# A nanobody against the corrinoid protein MtbC1

The target, the methanogenic corrinoid protein MtbC1 from Paucidesulfovibrio: MEGSAVRMSEASFTDIRLEGLAETYFQLLMAGERLRASERILRAVHDDGMSVRDVYLNVFQPVLYEVGRLWQANVISVATEHYCTAATQLIMSQLFPNIASAPKIGKSMVGCCVGGELHELGMRMVCDFFEMEGWHTYYLGANSPDQAVVEALEQREAVLLGISVSLTSNVHLVRRLVRCVRDSQVGASVQVMVGGLPFLLNPGLVEQVGADASARNAEEAVAAAYRLLESPK

The starting binder, a 113-residue nanobody: QVQLQESGGGLVQAGGSLRLSCAASGNIFSQGAMGWYRQAPGKEREFVAAITLQGSTDYADSVKGRFTISRDNAKNTVYLQMNSLKPEDTAVYYCASFSYNYWGQGTQVTVSS

Structure prediction before any mutation:
Amino acid sequence: MEGSAVRMSEASFTDIRLEGLAETYFQLLMAGERLRASERILRAVHDDGMSVRDVYLNVFQPVLYEVGRLWQANVISVATEHYCTAATQLIMSQLFPNIASAPKIGKSMVGCCVGGELHELGMRMVCDFFEMEGWHTYYLGANSPDQAVVEALEQREAVLLGISVSLTSNVHLVRRLVRCVRDSQVGASVQVMVGGLPFLLNPGLVEQVGADASARNAEEAVAAAYRLLESPK
Amino acid sequence: QVQLQESGGGLVQAGGSLRLSCAASGNIFSQGAMGWYRQAPGKEREFVAAITLQGSTDYADSVKGRFTISRDNAKNTVYLQMNSLKPEDTAVYYCASFSYNYWGQGTQVTVSS
């Protein structure tokens, strides 16, 4: 009871600060002020004690969602959308020392997107959430051949493969990649998790592509990974 | 030394509630995800719930909506609140550390009809 009241008060202050930061970040990106946007985010994390998790969930994601909406509504150009996405990816890289500070747990995952899709930021965020949990992550980007993914799984001794897809027309590429993994020497030992809009709209696709689970967001992906990786008996 | 100590098990009627606790050595608790598993007689140990270092949770389908995992970092304790218990929930419940692959000794939960 008392903890709930205190937590609600603290969450209210945190929510206000995060909403203010998100608005400032959005305005700085719209003004093309990448260096100031970076400085503002780094101050929030390093000086103001905001977690990288809160910045990802309450600043980067909402701002980039709004940028995408404005682009689809023809309020801003594709060049502006790309600038905002690229600036955010750069700032995520600047936060990596904060992300990777968690004690390591001896587990590795590989992350990739299929279909040459330009929206790699979601999978980068997923990998960073795994890093905050002490996993080693190996992000391969959007255009890695299926065999290169298998090689990375082998070389990194990964126990998990995360695959993101944005377009339903590209789901067959997920199925092809999963088949390639299952046919390889690592296929029996690697758990496969999928994500992206097609799986939200049609959960039955998860089984159809041969994946072990799906996740709607980065937090869900990390939690579900522990369910998939049952401890030795 | 690393130790996990479960408590809070017991006998309860179907539809009842129990809260399990798991006290962990301090460094174990702060270093990673924690979880609960259970093992019924004659069955394999199965996943029940996990909570990540960052506080995200996941559950086995059989307990979703009825069980809630939580953690209290100040007390180095993870909890499992079990509501709407069914006879099928009867098992020894084990606390687990995913970082150290350690198990507690377990606590018995018995749900009578």

The site centers on a helix near the target's C-terminus that carries E219, A223, Y226 and R227. Around it lie E133 on another helix, a loop containing P103, and the tail of the chain. The binder meets this surface with its three variable loops, CDR1 to CDR3, and part of its framework. Numbering runs sequentially along each chain rather than following an antibody scheme.

Every structure and outcome here is a computer prediction, unconfirmed by experiment. Each mutant is built on the running best and compared with it.

## CDR2 and the target's helices

Does S56L damage the interface? Yes, predicted binding suffers badly. The binder's S56 sits against the target's E219 and hydrogen bonds to it, whereas with leucine the binder has no reliable placement. A bulky, greasy side chain with no hydroxyl probably makes a poor neighbor for that glutamate.

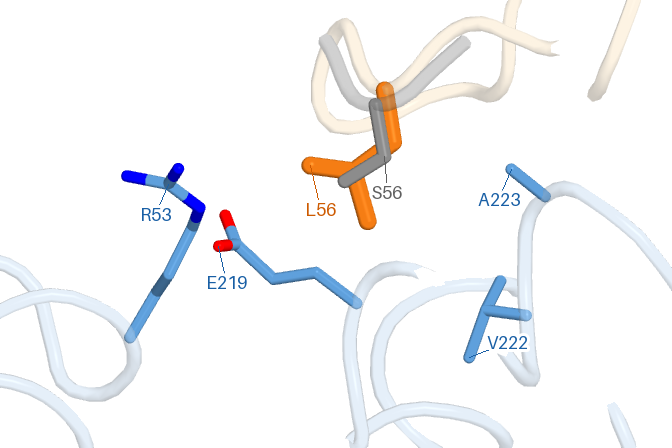
S56L near the target's E219, V222 and A223, with the old side chain in gray, the new one in orange and target residues in blue. Only one of the repeated predictions is pictured each time, with dashes for its possible hydrogen bonds; some don't hold up in repeat predictions, and the text doesn't count them.

Does T57S make a better or a worse binder? A better one, as modelled, and it becomes the running best. Threonine and serine both just graze the target's A223, so the contacts don't explain the gain.

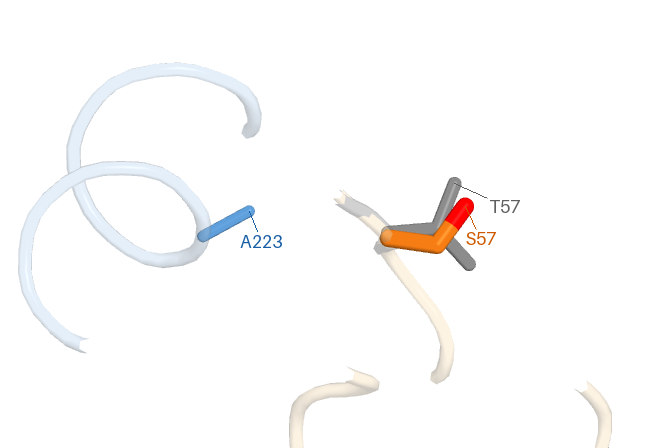
T57S beside the target's A223.

Where does D58Q belong: stronger, weaker or no change? Much weaker, by prediction. The binder's D58 rests on the target's A223 and R227, forming a salt bridge with the arginine. Glutamine is longer and neutral, and the mutant finds no convincing pose, which suggests that the charge pairing matters.

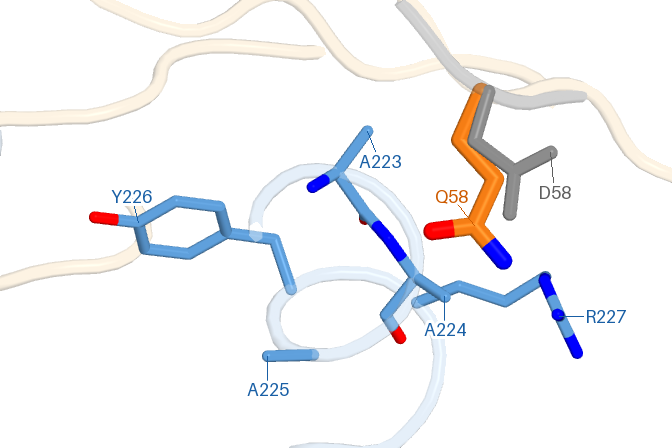
D58Q laid onto the earlier pose, with the target's A223 through R227.

Is L53Y harmful to the interface? Yes, binding likely suffers. The binder's L53 hydrogen bonds through its backbone to the target's E133, while tyrosine only brushes the target's E219. The pose shifts: binder Q54 also loses its bond to E133, and T52 leaves E133 and Y226 for E219. Binder A33 picks up a backbone bond to E133, apparently too little compensation.

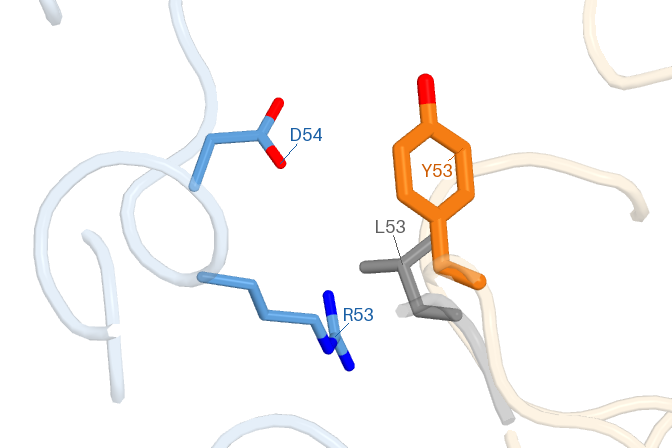
L53Y near the target's R53 and D54, with the old binder laid onto the new pose.

Is the binder better or worse with Q54G? Better in the prediction, so the change is kept. Both residues hydrogen bond to the target's E133 through the backbone, which requires no side chain. Glycine may let the loop turn more comfortably, though the contacts alone don't show why it wins.

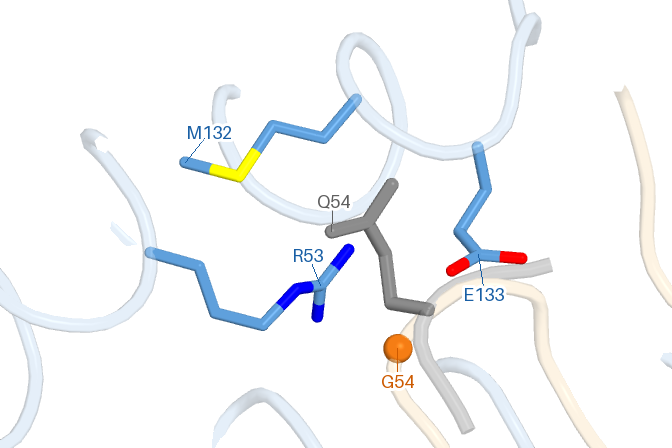
Q54G with the target's R53, M132 and E133.

Do T52A and S99A together give stronger binding, weaker binding or no change? Stronger predicted binding, and both join the running best. In CDR2, T52 touches the target's E133, V222, A223 and Y226, while alanine keeps only Y226. In CDR3, A99 settles against the target's I105, which serine hardly reaches. Binder S56 also gains a hydrogen bond to the backbone of E219, and D58 loses contact with A224. A roomier fit at 52 or a nonpolar contact at 99 could help, but neither change is tested alone.

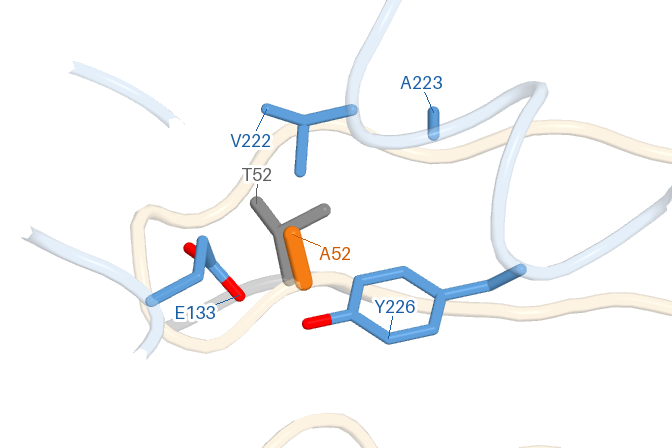
T52A among the target's E133, V222, A223 and Y226.

## CDR3, Y226 and the target's tail

Does F98L hurt the interface? Yes, the computed loss is large. The binder's F98 lies against both Y226 on the target's helix and P232 in its tail. With leucine, no dependable pose emerges. Tyrosine and proline both pair well with aromatic rings, so being hydrophobic is probably not enough here.

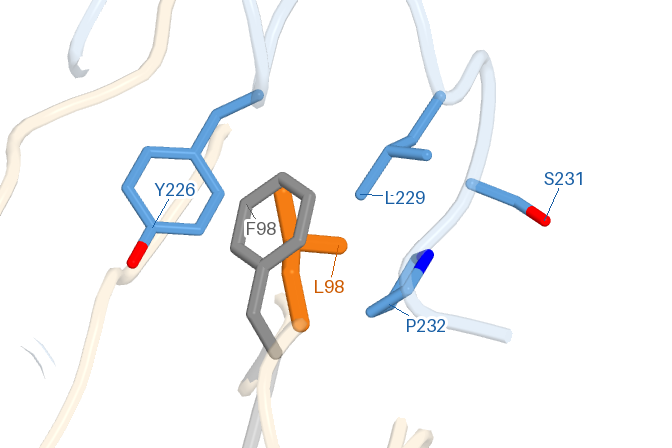
F98L laid onto the earlier pose, with the target's Y226, L229, S231 and P232.

Would D58L with F98Y make a better or a worse binder? A far worse one, the prediction says, with no trustworthy pose. Leucine cannot form D58's salt bridge to the target's R227, and tyrosine adds a hydroxyl to the ring that meets Y226 and P232. The result with D58Q makes the lost charge a suspect, but this pair cannot divide the blame.

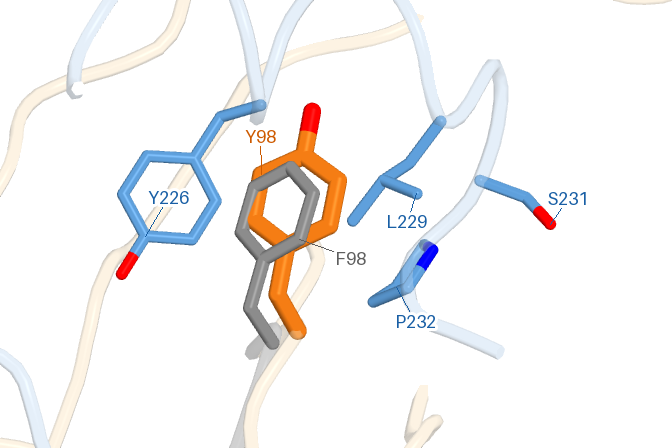
F98Y from the double mutant, laid onto the earlier pose with the target's Y226, L229, S231 and P232.

Which bin suits F98I: stronger, weaker or unchanged? Much weaker, as computed. Isoleucine keeps the contact with the target's Y226 but loses P232, and a new contact between binder Y100 and target I105 doesn't rescue it. A compact, branched side chain seems unable to span the two partners.

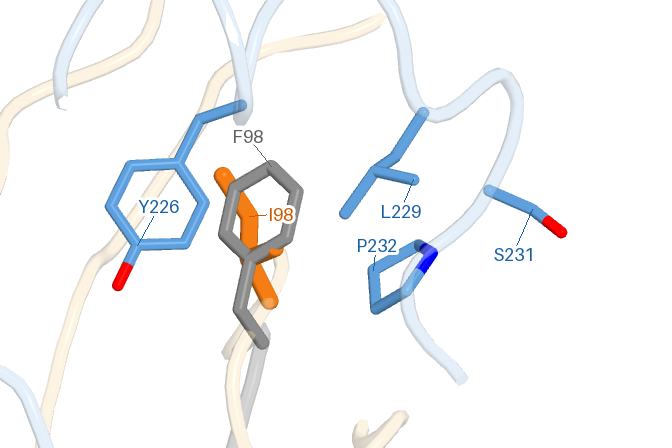
F98I with the target's Y226, L229, S231 and P232.

Does N101S damage the interface? No, binding likely holds, and the running best stays as it is. The binder's N101 touches the target's P232 and K233 and hydrogen bonds to the backbone of K233. Serine keeps no lasting contact, so these interactions at the tip of the tail appear dispensable.

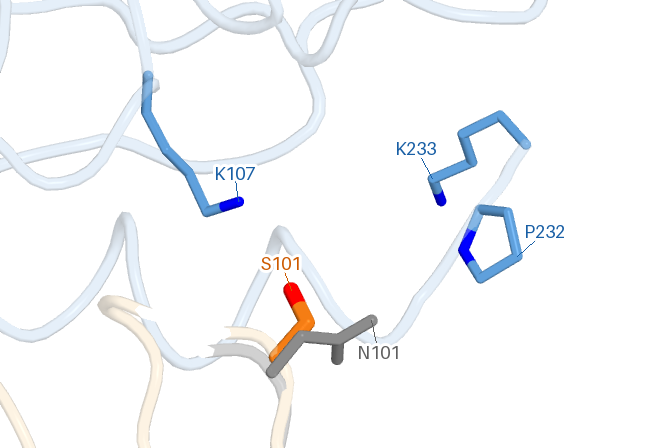
N101S near the target's K107, P232 and K233.

Is a binder with A52I and F98Y better or worse? Worse, by prediction. Y98 retains phenylalanine's contacts with the target's Y226 and P232, while I52 reaches beyond Y226 to E133, V222 and A223, as threonine did. Binder D58 regains A224, and S56 trades its bond to E219's backbone for another to the same residue. This resembles the arrangement before T52A and S99A, hinting that bulk at 52 is unwelcome, though the tyrosine may contribute.

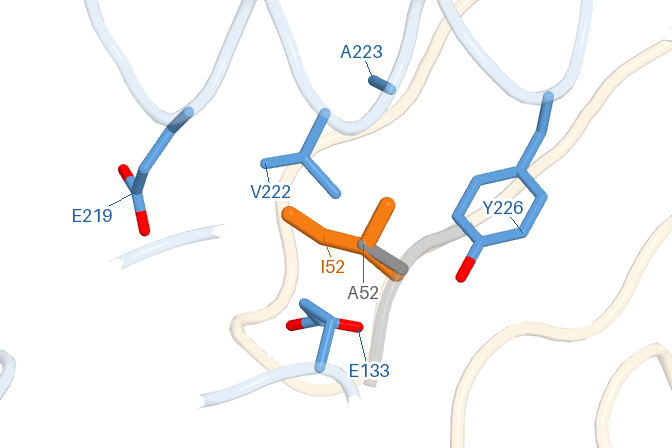
A52I among the target's E133, E219, V222, A223 and Y226.

## Around the central contacts

Does A33N come out stronger, weaker or the same? Far weaker in the model. In CDR1, A33 sits directly against the target's Y226, and with asparagine the binder's position becomes uncertain. A larger, polar group probably crowds the ring.

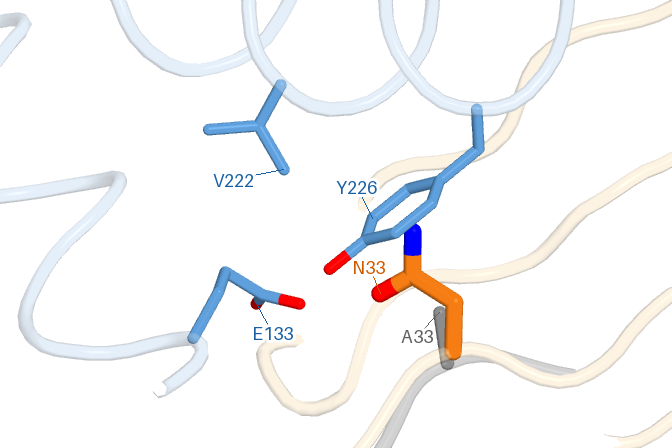
A33N laid onto the earlier pose, with the target's E133, V222 and Y226.

Is A96P damaging? Yes, expected binding drops sharply. At the base of CDR3, A96 touches the target's P232, and proline loses that hold. CDR2 suffers too: A52 leaves Y226, G54 loses its bond to E133, and S56 loses its bond to E219's backbone, although A33 gains one to E133. Proline's constrained backbone may disturb how the whole binder sits.

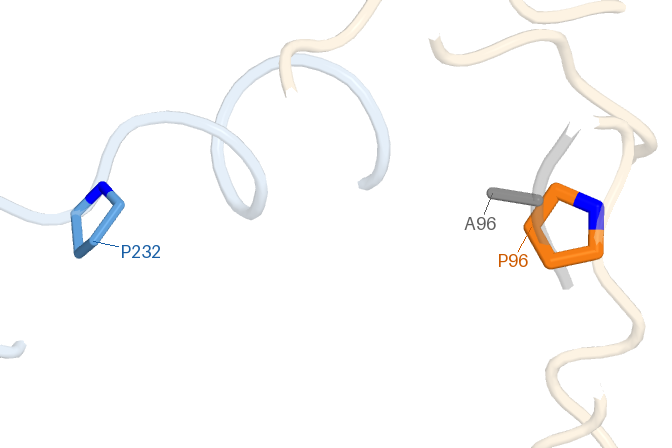
A96P beside the target's P232.

Does S97K improve or worsen the binder? It worsens it greatly, as modelled. The binder's S97 only skims the target's P232, and lysine only skims Y226, yet the pose shifts. Binder A33 gains backbone bonds to E133 and Y226, and F47 meets Y226. Meanwhile A52 loses Y226, and both L53 and G54 lose E133. Lysine's length or positive charge may force the rearrangement.

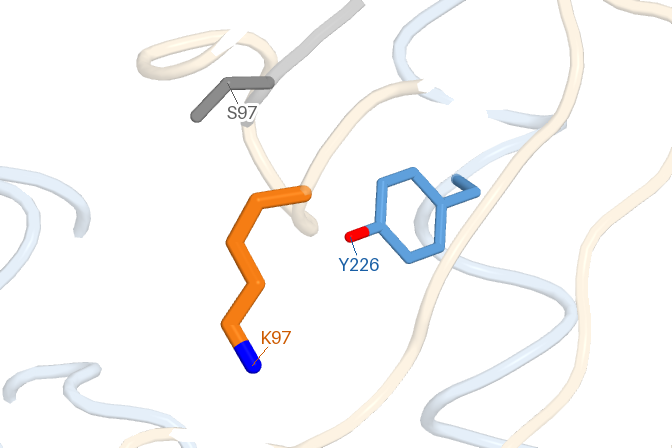
S97K near the target's Y226.

Is S57I stronger, weaker or no different? Weaker, in the prediction. Back in CDR2, isoleucine makes the same glancing contact with the target's A223 as serine. Both threonine and isoleucine branch next to the backbone and both trail serine, so the cause may lie in the loop's own shape.

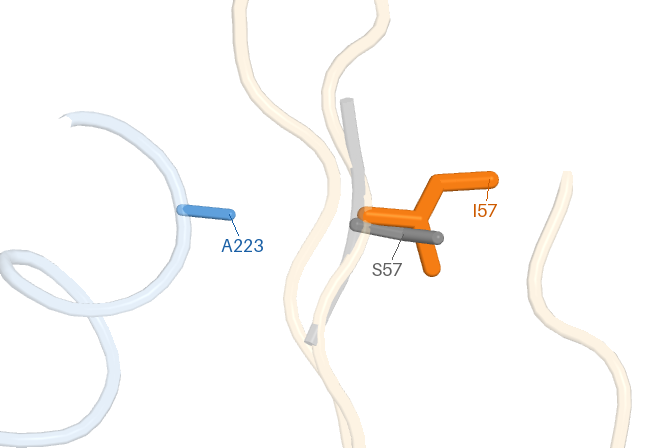
S57I beside the target's A223.

Does S97D harm the interface? No, predicted binding is about the same, and the change is not kept. Like serine, aspartate scarcely reaches the target's P232. Charge as such therefore seems tolerable at 97, at least when it is negative and on a short side chain.

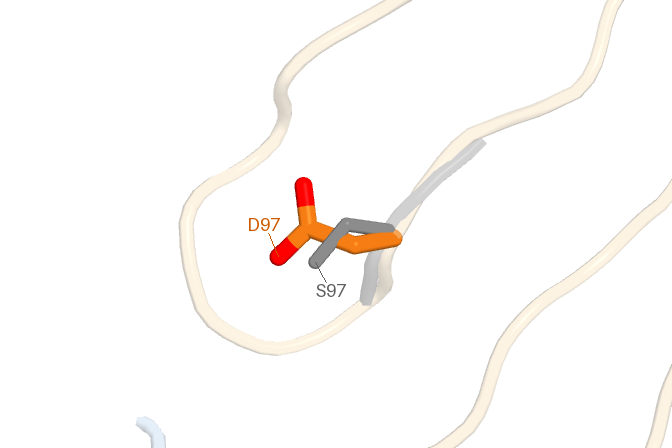
S97D, with no target residue close enough to be drawn.

## What the target wants

The best design overall carries T52A, Q54G, T57S and S99A: QVQLQESGGGLVQAGGSLRLSCAASGNIFSQGAMGWYRQAPGKEREFVAAIALGGSSDYADSVKGRFTISRDNAKNTVYLQMNSLKPEDTAVYYCASFAYNYWGQGTQVTVSS

Its predicted binding is far better than the starting binder's, and its interface is modelled with confidence.

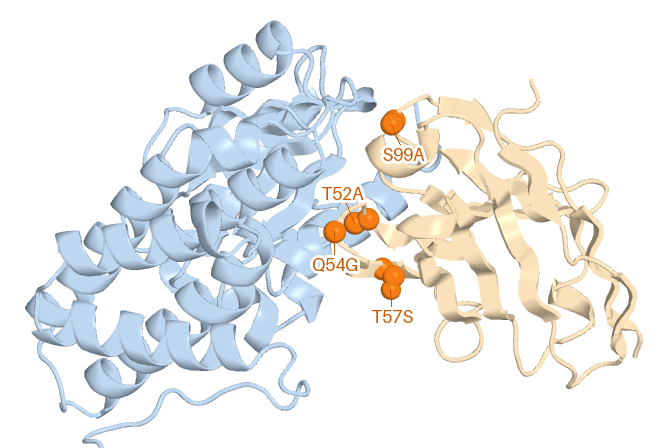
The final complex, with the target in pale blue, the binder in pale orange and side chains that differ from the start as orange spheres.

The predictions favor small binder residues against the target's Y226, with alanine at 33 and probably at 52, alongside a phenylalanine at 98 that spans Y226 and P232. They favor an aspartate at 58 for the target's R227, a serine at 56 for E219, and a CDR2 backbone that bonds to E133 through L53 and G54. Serine does best of the residues tried at 57. In CDR3, alanines at 96 and 99 meet the target's P232 and I105, though A99's own contribution is unresolved.

They disfavor removing the charge at 58, replacing the ring at 98 with an aliphatic side chain, adding bulk at 33, 53, 56 or 57, and placing proline at 96 or lysine at 97. Serine at 101 and aspartate at 97 are tolerated, with no predicted gain.